Researcher: The target is a DUF4326 domain-containing protein from Pseudomonadota: MSRPVRVQLSRQKGWRMPPNTVKVDRTSKWGNSHRIGDDIIVFGGAKAVEVLRNIDAAQAVEAFRTDAARLPPTVWERLRGKNLACWCKIGSPCHADVLLELANAPAQPPGAET

The starting nanobody, numbered sequentially like the target, is: EVQLVESGGGLVQPGGSLTLSCAASGFTSDIMIMAWYRQAPGKKRELVAGVLSDGTTIYMDSVKGRFTISRDNAKNSVYLQMNSLRAEDTAVYYCAAKDYESELRKYWGQGTLVTVSS

Here is the predicted structure of the unmutated complex.
């Protein structure tokens, strides 16, 4: 009905997971393995291989995006239409935004490239 | 269940050599990247060397010419030949891997200690 949204997990008393919500934090298969401060190897896209050292939050999310773009679109079907919950603050860079994009992308018109 | 098991660490004199090994099991698809990281006391874990499925290798500048990474796809194993060891190479060395289908998840071994001292 309404568009799926990013949800921030909380440990506060009384907080409950909204309905139709999937947890995508680091404990799940959907988690971002790239942590702030990591050195990482990134490949795909325009550059074949790149090493990033001591990454920040935005770089961690972009590395996740590059990794996720290599997977078949069918991987994301289970997440379509579902809210995605993680510990990241709303408004901060988060891999959940990438997952929302991938899972809920509109169909491309015939003849479009990529 | 995915497992990475490192071996080959030990105590060695400066200028000496060691070979680290890491055996991977439990992966359901091809392993895309295998890499060695290290963590010295009080420091962040840093990438030392990596090898991709197509054979492409990557090294940190301070180990180029001294360390060689290689992989044996038949054994799902990665090796780090460390020559001309220096005191600053002292660290716990960790094996890491990512497979093709689960690129979202990186797997880590338990680590093997390398101590370089007189």
């Amino acid at each position: 009905m309404s568009r799926p949204v990013r949800v921030q997990l909380s440990r506060q008393k009384g907080w409950r997971m909204p309905p139709n919500t999937v947890k995508v934090d680091r404990t799940s298969k959907w988690g971002n393995s790239h942590r702030i401060g990591d050195d990482i190897i990134v490949f795909g896209g325009a550059k074949a291989v790149e090493v990033l050292r001591n990454i920040d939050a935005a770089q961690a999310v972009e590395a996740f995006r590059t990794d996720a773009a290599r997977l078949p679109p069918t991987v994301w079907e289970r997440l379509r239409g579902k809210n995605l919950a993680c510990w990241c603050k709303i408004g901060s860079p988060c891999h959940a935004d990438v997952l929302l994009e991938l899972a809920n992308a509109p169909a491309q018109p015939p003849g479009a490239e990529t | 269940e995915v497992q990475l098991v490192e071996s080959g660490g030990g105590l060695v004199q400066p200028g000496g050599s060691l070979t680290l090994s890491c055996a991977a099991s439990g992966f359901t698809s091809d392993i895309m990247i295998m890499a060695w990281y290290r963590q010295a006391p009080g420091k962040k874990r840093e990438l030392v060397a990596g090898v991709l499925s197509d054979g492409t290798t990557i090294y940190m500048d301070s180990v180029k010419g001294r360390f060689t990474i290689s992989r044996d796809n038949a054994k799902n194993s990665v090796y780090l030949q460390m020559n001309s060891l220096r005191a600053e190479d002292t660290a716990v060395y960790y094996c890491a891997a990512k497979d093709y289908e689960s690129e979202l998840r990186k797997y880590w071994g338990q680590g093997t200690l390398v101590t370089v001292s007189s």

Modeller: All structures and outcomes here are predictions, so experiments might show something different.

Researcher: Binder Lys98, in CDR3, forms a salt bridge with target Asp67. How does Lys98Arg rank against the start?

Modeller: They look equivalent in predicted binding, so lysine stays. Arginine makes the same bridge, suggesting that either positive side chain suits this aspartate.

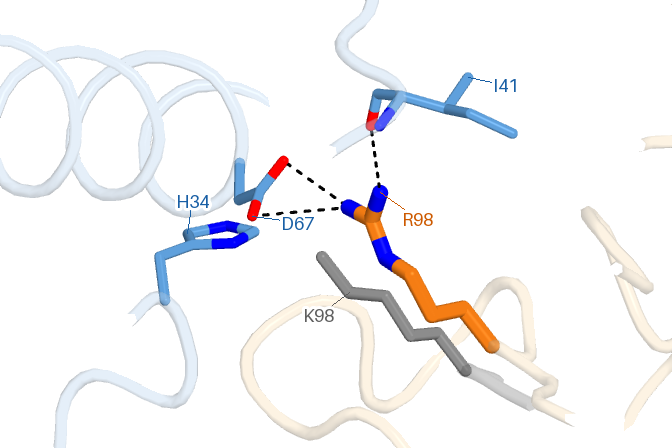
Lys98Arg beside target His34, Ile41 and Asp67, with the old side chain gray, the new one orange and target residues blue. Each close-up shows one of several predicted models, with close polar atoms joined by dashes; the text goes by what most predictions agree on, which may be fewer bonds.

Researcher: Binder Gly50 grazes target Ile41, while binder Leu104 lies against target Phe64, Asp67, Ala68, Leu71 and Trp76 and makes a backbone hydrogen bond to Ser33. Would Gly50Tyr/Leu104Gly strengthen binding?

Modeller: No, predicted binding weakens greatly, and no reliable pose emerges. Removing leucine probably empties a hydrophobic patch, and tyrosine may crowd the interface, but their effects can't be separated.

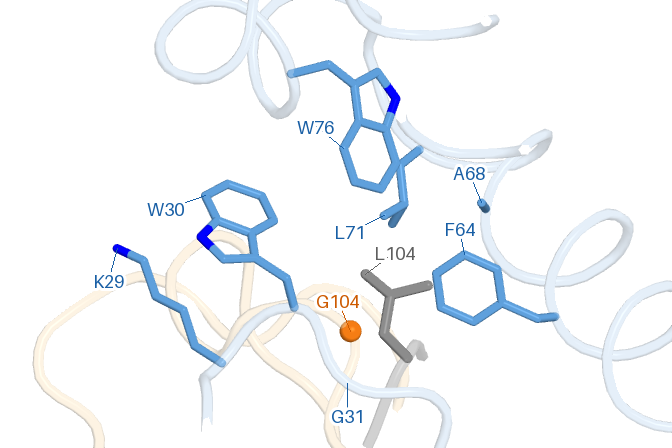
Leu104Gly with target Phe64, Ala68, Leu71 and Trp76.

Researcher: Does Ile58Val/Lys98His damage the interface? Binder Ile58, in CDR2, touches target Ile41, Val49 and Val51, and the lysine pairs with target Asp67.

Modeller: No, it is predicted to benefit binding and becomes the running best. Valine keeps target Ile41 and Val51, while histidine has no lasting contact. These losses don't explain the gain, though the smaller valine may fit the target's strands more comfortably.

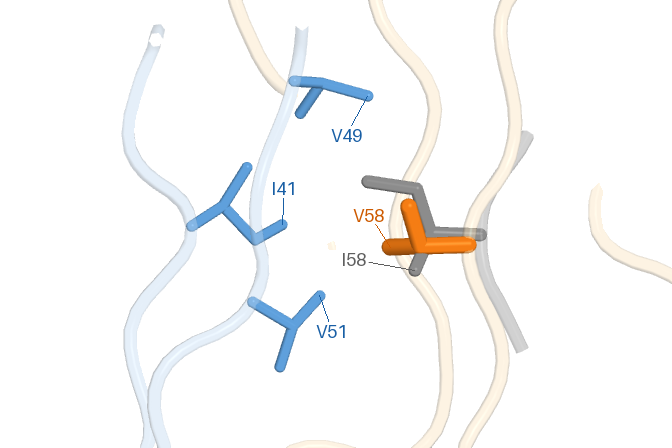
Ile58Val with target Ile41, Val49 and Val51.

Researcher: Binder Glu103, in CDR3, only brushes target Leu71. Which binds more strongly, Glu103Tyr or the running best?

Modeller: Neither, by prediction, so the substitution isn't kept. Tyrosine rests against target Asp67 and Leu71 and hydrogen-bonds to the Asp67 backbone, but the added contact brings no clear advantage.

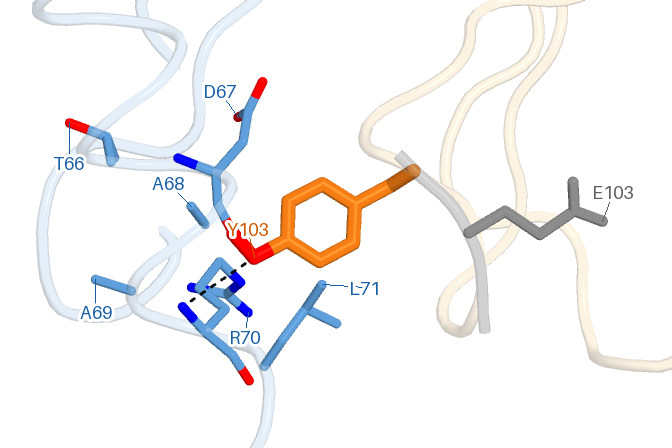
Glu103Tyr near target Asp67, Arg70 and Leu71, with the old binder laid onto the new pose.

Researcher: Binder Leu52, in CDR2, contacts target Phe43 and Val49. In CDR3, Tyr100 skims target Arg70 and Leu71, and binder Ser102 skims that same leucine. Would Leu52Tyr/Tyr100Phe/Ser102Trp bind more strongly?

Modeller: No, it is expected to bind more weakly. The new tyrosine adds target Ile41 and a hydrogen bond to the Phe43 backbone, tryptophan reaches target Pro72 and Val75, and phenylalanine hardly engages. However, binder Met32 loses target Phe43, and binder Asp99 comes near target Asp67. Disturbed packing and charge repulsion may outweigh the additions.

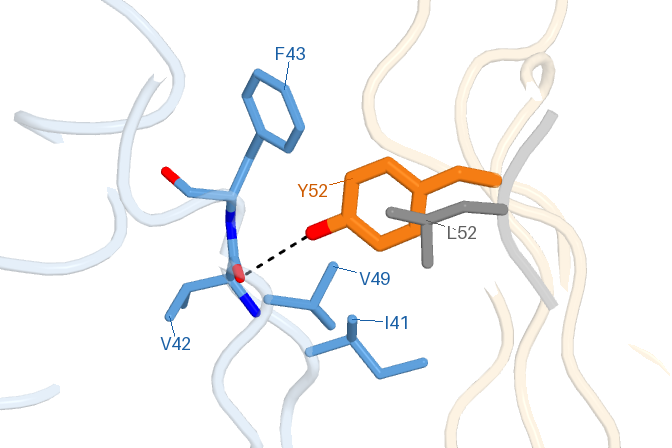
Leu52Tyr with target Ile41, Phe43 and Val49.

Researcher: Does Gly50Ala/Tyr100Phe harm the interface? The CDR2 glycine has only marginal contact with target Ile41, as does the tyrosine with target Arg70 and Leu71.

Modeller: Yes, modelled binding suffers. Phenylalanine settles against target Phe43 and Arg70, and alanine still just grazes Ile41. Meanwhile, binder Leu52 loses target Val49, and binder Val58 loses target Ile41. Even a methyl group may displace CDR2, although either substitution could be responsible.

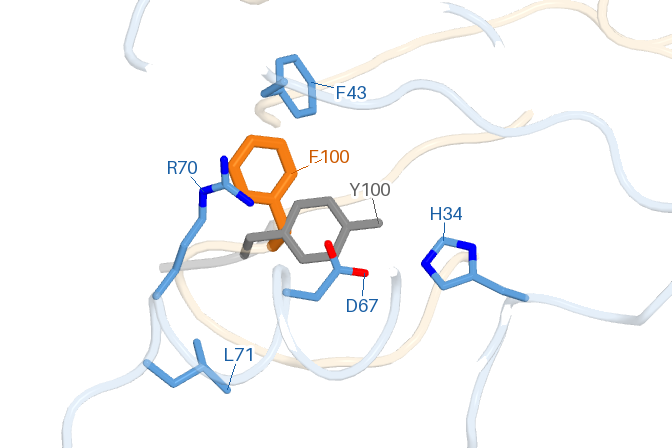
Tyr100Phe with target Phe43, Arg70 and Leu71.

Researcher: Binder Ile33, in CDR1, rests on target Ile41, binder Asp54 has no steady partner, and binder Tyr100 brushes target Arg70 and Leu71. How does Ile33Phe/Asp54Trp/Tyr100Asp rank?

Modeller: The running best is predicted to bind far more strongly. This candidate can't be placed with confidence, so contacts offer no explanation. The larger rings might crowd the target's strands, or the new aspartate might repel target Asp67.

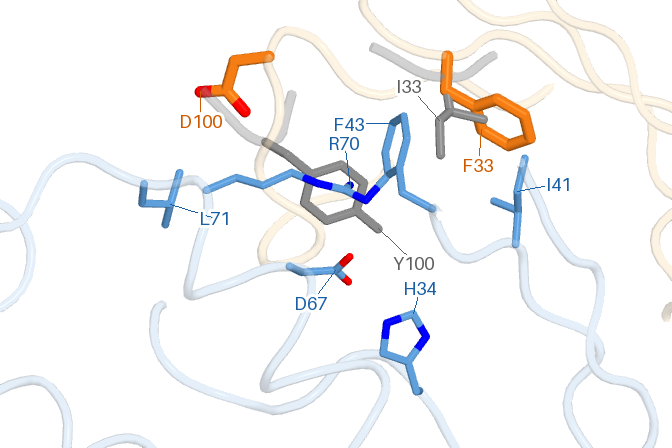
Ile33Phe/Tyr100Asp with target Ile41, Phe43, Asp67 and Arg70.

Researcher: Would Ala35Met/Leu52Phe/Tyr100Asn strengthen binding? Binder Ala35 scarcely reaches target Ile41, the leucine covers target Phe43 and Val49, and the tyrosine skims target Arg70 and Leu71.

Modeller: No, computed binding is much weaker, with no dependable pose. Extra bulk facing the target's strands is again a plausible cause, but no single substitution can be blamed.

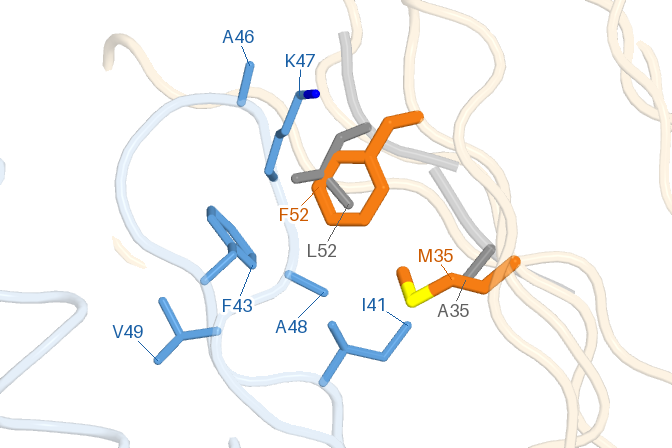
Ala35Met/Leu52Phe with target Ile41, Phe43 and Val49.

Researcher: Binder Met32 contacts target Phe43, binder Val58 contacts target Ile41 and Val51, and binder Glu101 grazes target Leu71. Is Met32Leu/Val58Ile/Glu101Pro damaging?

Modeller: Yes, binding is predicted to suffer. Leucine and proline keep their predecessors' contacts, while isoleucine trades target Val51 for Val49. Binder Leu52 loses target Val49, and binder Leu47 loses its backbone hydrogen bond to target Arg53. This fits a preference for valine at binder position 58, though proline could also strain CDR3.

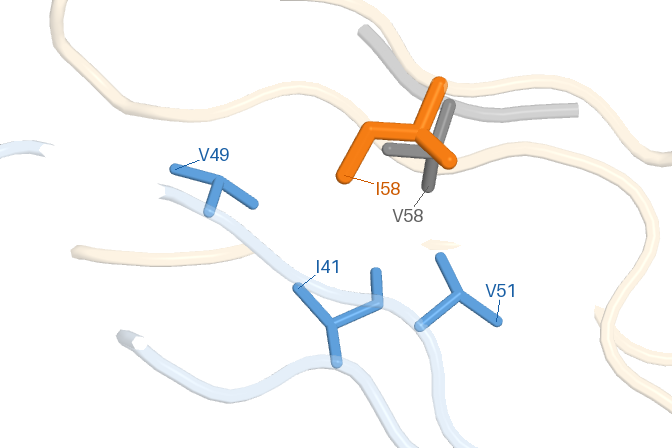
Val58Ile with target Ile41, Val49 and Val51.

Researcher: Rank Tyr100Phe/Leu104Phe against the running best. The tyrosine lightly touches target Arg70 and Leu71, and the leucine sits among target Phe64, Asp67, Ala68, Leu71 and Trp76.

Modeller: Their predicted binding is similar, so nothing changes. Binder Phe100 meets target Asp67, while binder Phe104 keeps the hydrophobic partners and makes a backbone hydrogen bond to target Ser33. Framework hydrogen bonds to target Arg53 and Asn54 disappear. The patch seems to accept another large nonpolar residue, at least in this pairing.

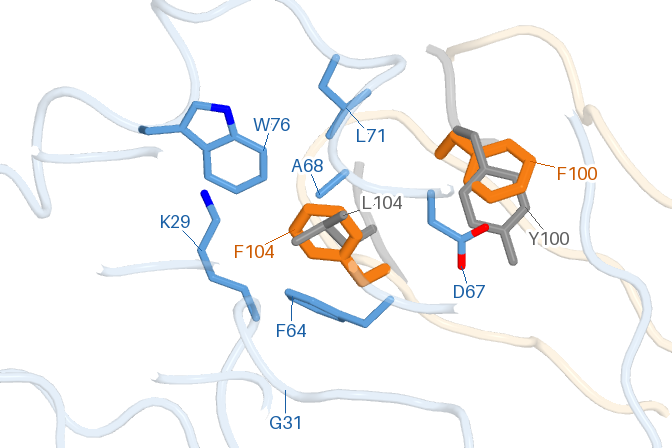
Tyr100Phe/Leu104Phe with target Phe64, Asp67, Leu71 and Trp76.

Researcher: Binder His98 has no stable contact, and binder Ser102 and Glu103 just brush target Leu71. With His98Lys/Ser102Asn/Glu103Tyr, would binding get stronger?

Modeller: Yes, it is predicted to, and all three are carried forward. Lysine restores the salt bridge to target Asp67, tyrosine lies against target Leu71, and asparagine has no steady partner. The bridge is a plausible contributor, since Glu103Tyr alone makes little difference, but this candidate doesn't isolate it.

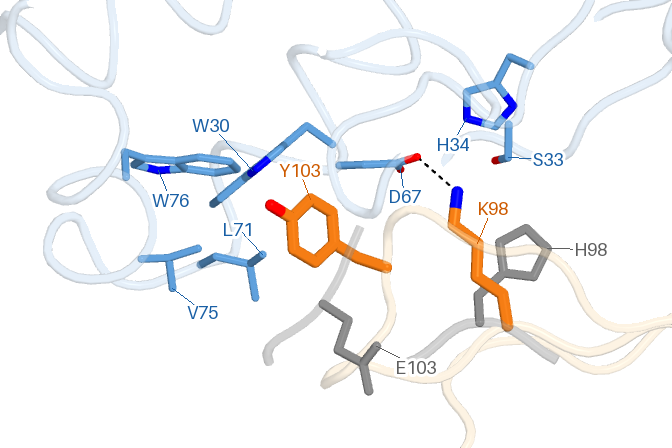
His98Lys/Glu103Tyr with target His34, Asp67 and Leu71.

Researcher: Binder Tyr100 still only skims target Arg70 and Leu71. Does Tyr100Gln damage the interface?

Modeller: No, modelled binding improves, making this the running best. Glutamine itself hardly touches target Leu71, while binder Lys44, in the framework, gains a hydrogen bond to the backbone of target Gly37. Local contacts don't explain the gain; replacing an underused ring may let the binder settle differently.

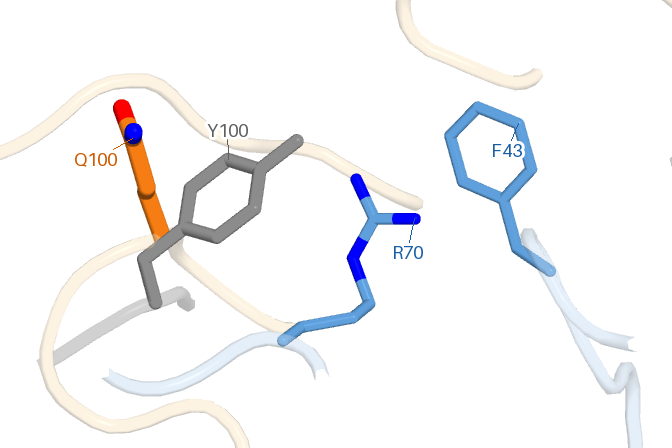
Tyr100Gln with target Phe43 and Arg70.

Researcher: In CDR2, Ser53 grazes target Phe43, and binder Tyr59 grazes target Arg53. Which is stronger, Ser53Thr/Tyr59Gly or the running best?

Modeller: They look equivalent in the predictions, so neither substitution is kept. Threonine has no lasting contact, and glycine remains marginal. Binder Val58 picks up target Val49 as binder Thr56 loses it, and binder Ile33 loses target Phe43. Both substituted positions appear peripheral to binding.

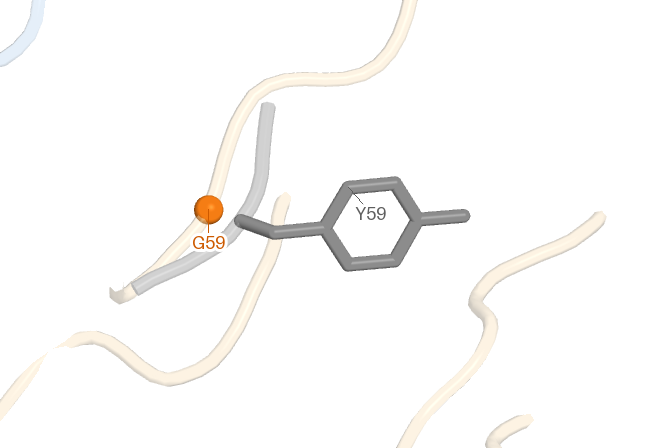
Tyr59Gly, with no target residue close enough to be drawn.

Researcher: Binder Lys98 is paired with target Asp67. Would Lys98Ile make binding stronger?

Modeller: No, predicted binding drops sharply. Isoleucine can't form the salt bridge and finds no other steady contact. Histidine also lacks the bridge, yet appears in an improved candidate alongside Ile58Val. Either valine masks the cost there, or the branched, nonpolar isoleucine brings a further penalty here.

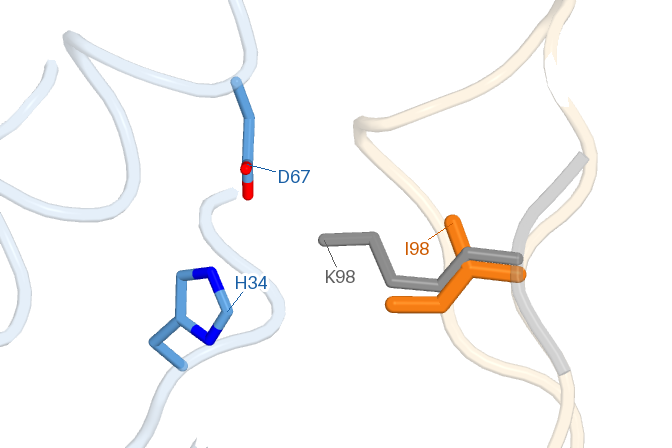
Lys98Ile with target His34 and Asp67.

Researcher: In the running best, binder Met32 brushes target Phe43 and Arg70, binder Glu101 brushes target Leu71, and binder Tyr103 lies across target Asp67, Arg70 and Leu71. Does Met32Leu/Glu101Val/Tyr103His hurt?

Modeller: Yes, binding is expected to suffer badly. Leucine presses against target Phe43, valine stays marginal, and histidine keeps target Asp67 and Arg70 but loses Leu71. Less hydrophobic cover on the helix may matter. However, both candidates that combine Met32Leu with replacing binder Glu101 fare worse, so the cause remains open.

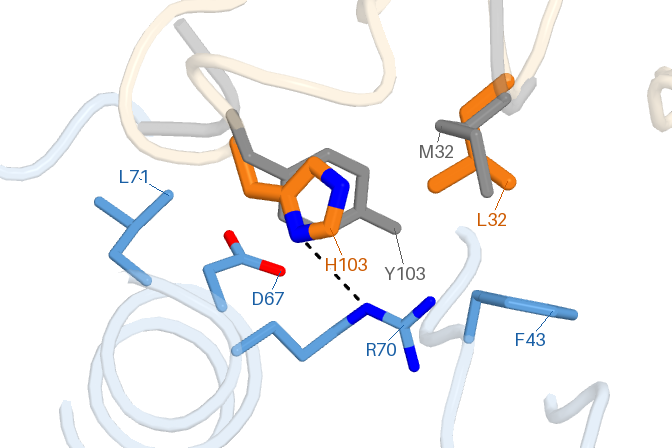
Met32Leu/Tyr103His with target Phe43, Asp67, Arg70 and Leu71.

Researcher: Binder Lys106, in CDR3, makes glancing contact with target Ser33, His34, Asp38 and Ile40. How does Lys106Met rank?

Modeller: Predicted binding is about level, so lysine stays. Methionine only grazes target Ser33, suggesting that the charge here contributes little.

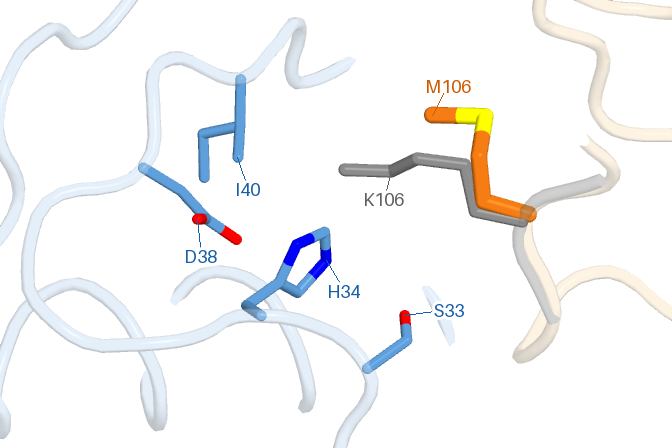
Lys106Met with target Ser33, His34, Asp38 and Ile40.

Researcher: Which design is best overall?

Modeller: The one carrying Ile58Val/Tyr100Gln/Ser102Asn/Glu103Tyr, which has a confidently modelled interface and ranks far above the start in predicted binding: EVQLVESGGGLVQPGGSLTLSCAASGFTSDIMIMAWYRQAPGKKRELVAGVLSDGTTVYMDSVKGRFTISRDNAKNSVYLQMNSLRAEDTAVYYCAAKDQENYLRKYWGQGTLVTVSS

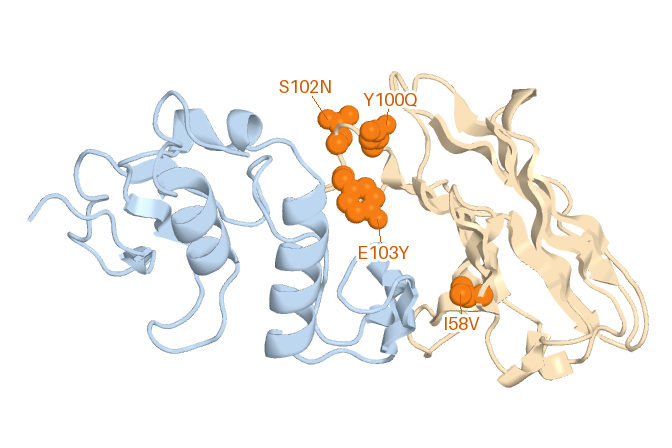
The whole final complex, with the target pale blue, the binder pale orange and side chains that differ from the start as orange spheres.

Researcher: What does this target want from a binder?

Modeller: The predictions favor moderately sized hydrophobic residues over target Ile41, Phe43, Val49 and Val51, supplied by binder Ile33, Leu47, Leu52 and Val58. Alongside them, binder Tyr37, Lys44 and the Leu47 backbone provide hydrogen bonds to target Gly37, Asp39, Arg53 and Asn54, though no candidate varies those framework positions.

On the helical side, they favor lysine or arginine at binder position 98 for target Asp67, and leucine or possibly phenylalanine at binder position 104 for target Phe64, Ala68, Leu71 and Trp76. Binder Tyr103 covers the helix, though it brings no clear gain alone, and glutamine is preferred to tyrosine at binder position 100.

They disfavor isoleucine at binder position 98. With less certainty, because those substitutions come in groups, they also argue against stripping the side chain from binder position 104 or adding bulk at 33, 35, 50 and 52, where the binder faces the target's strands.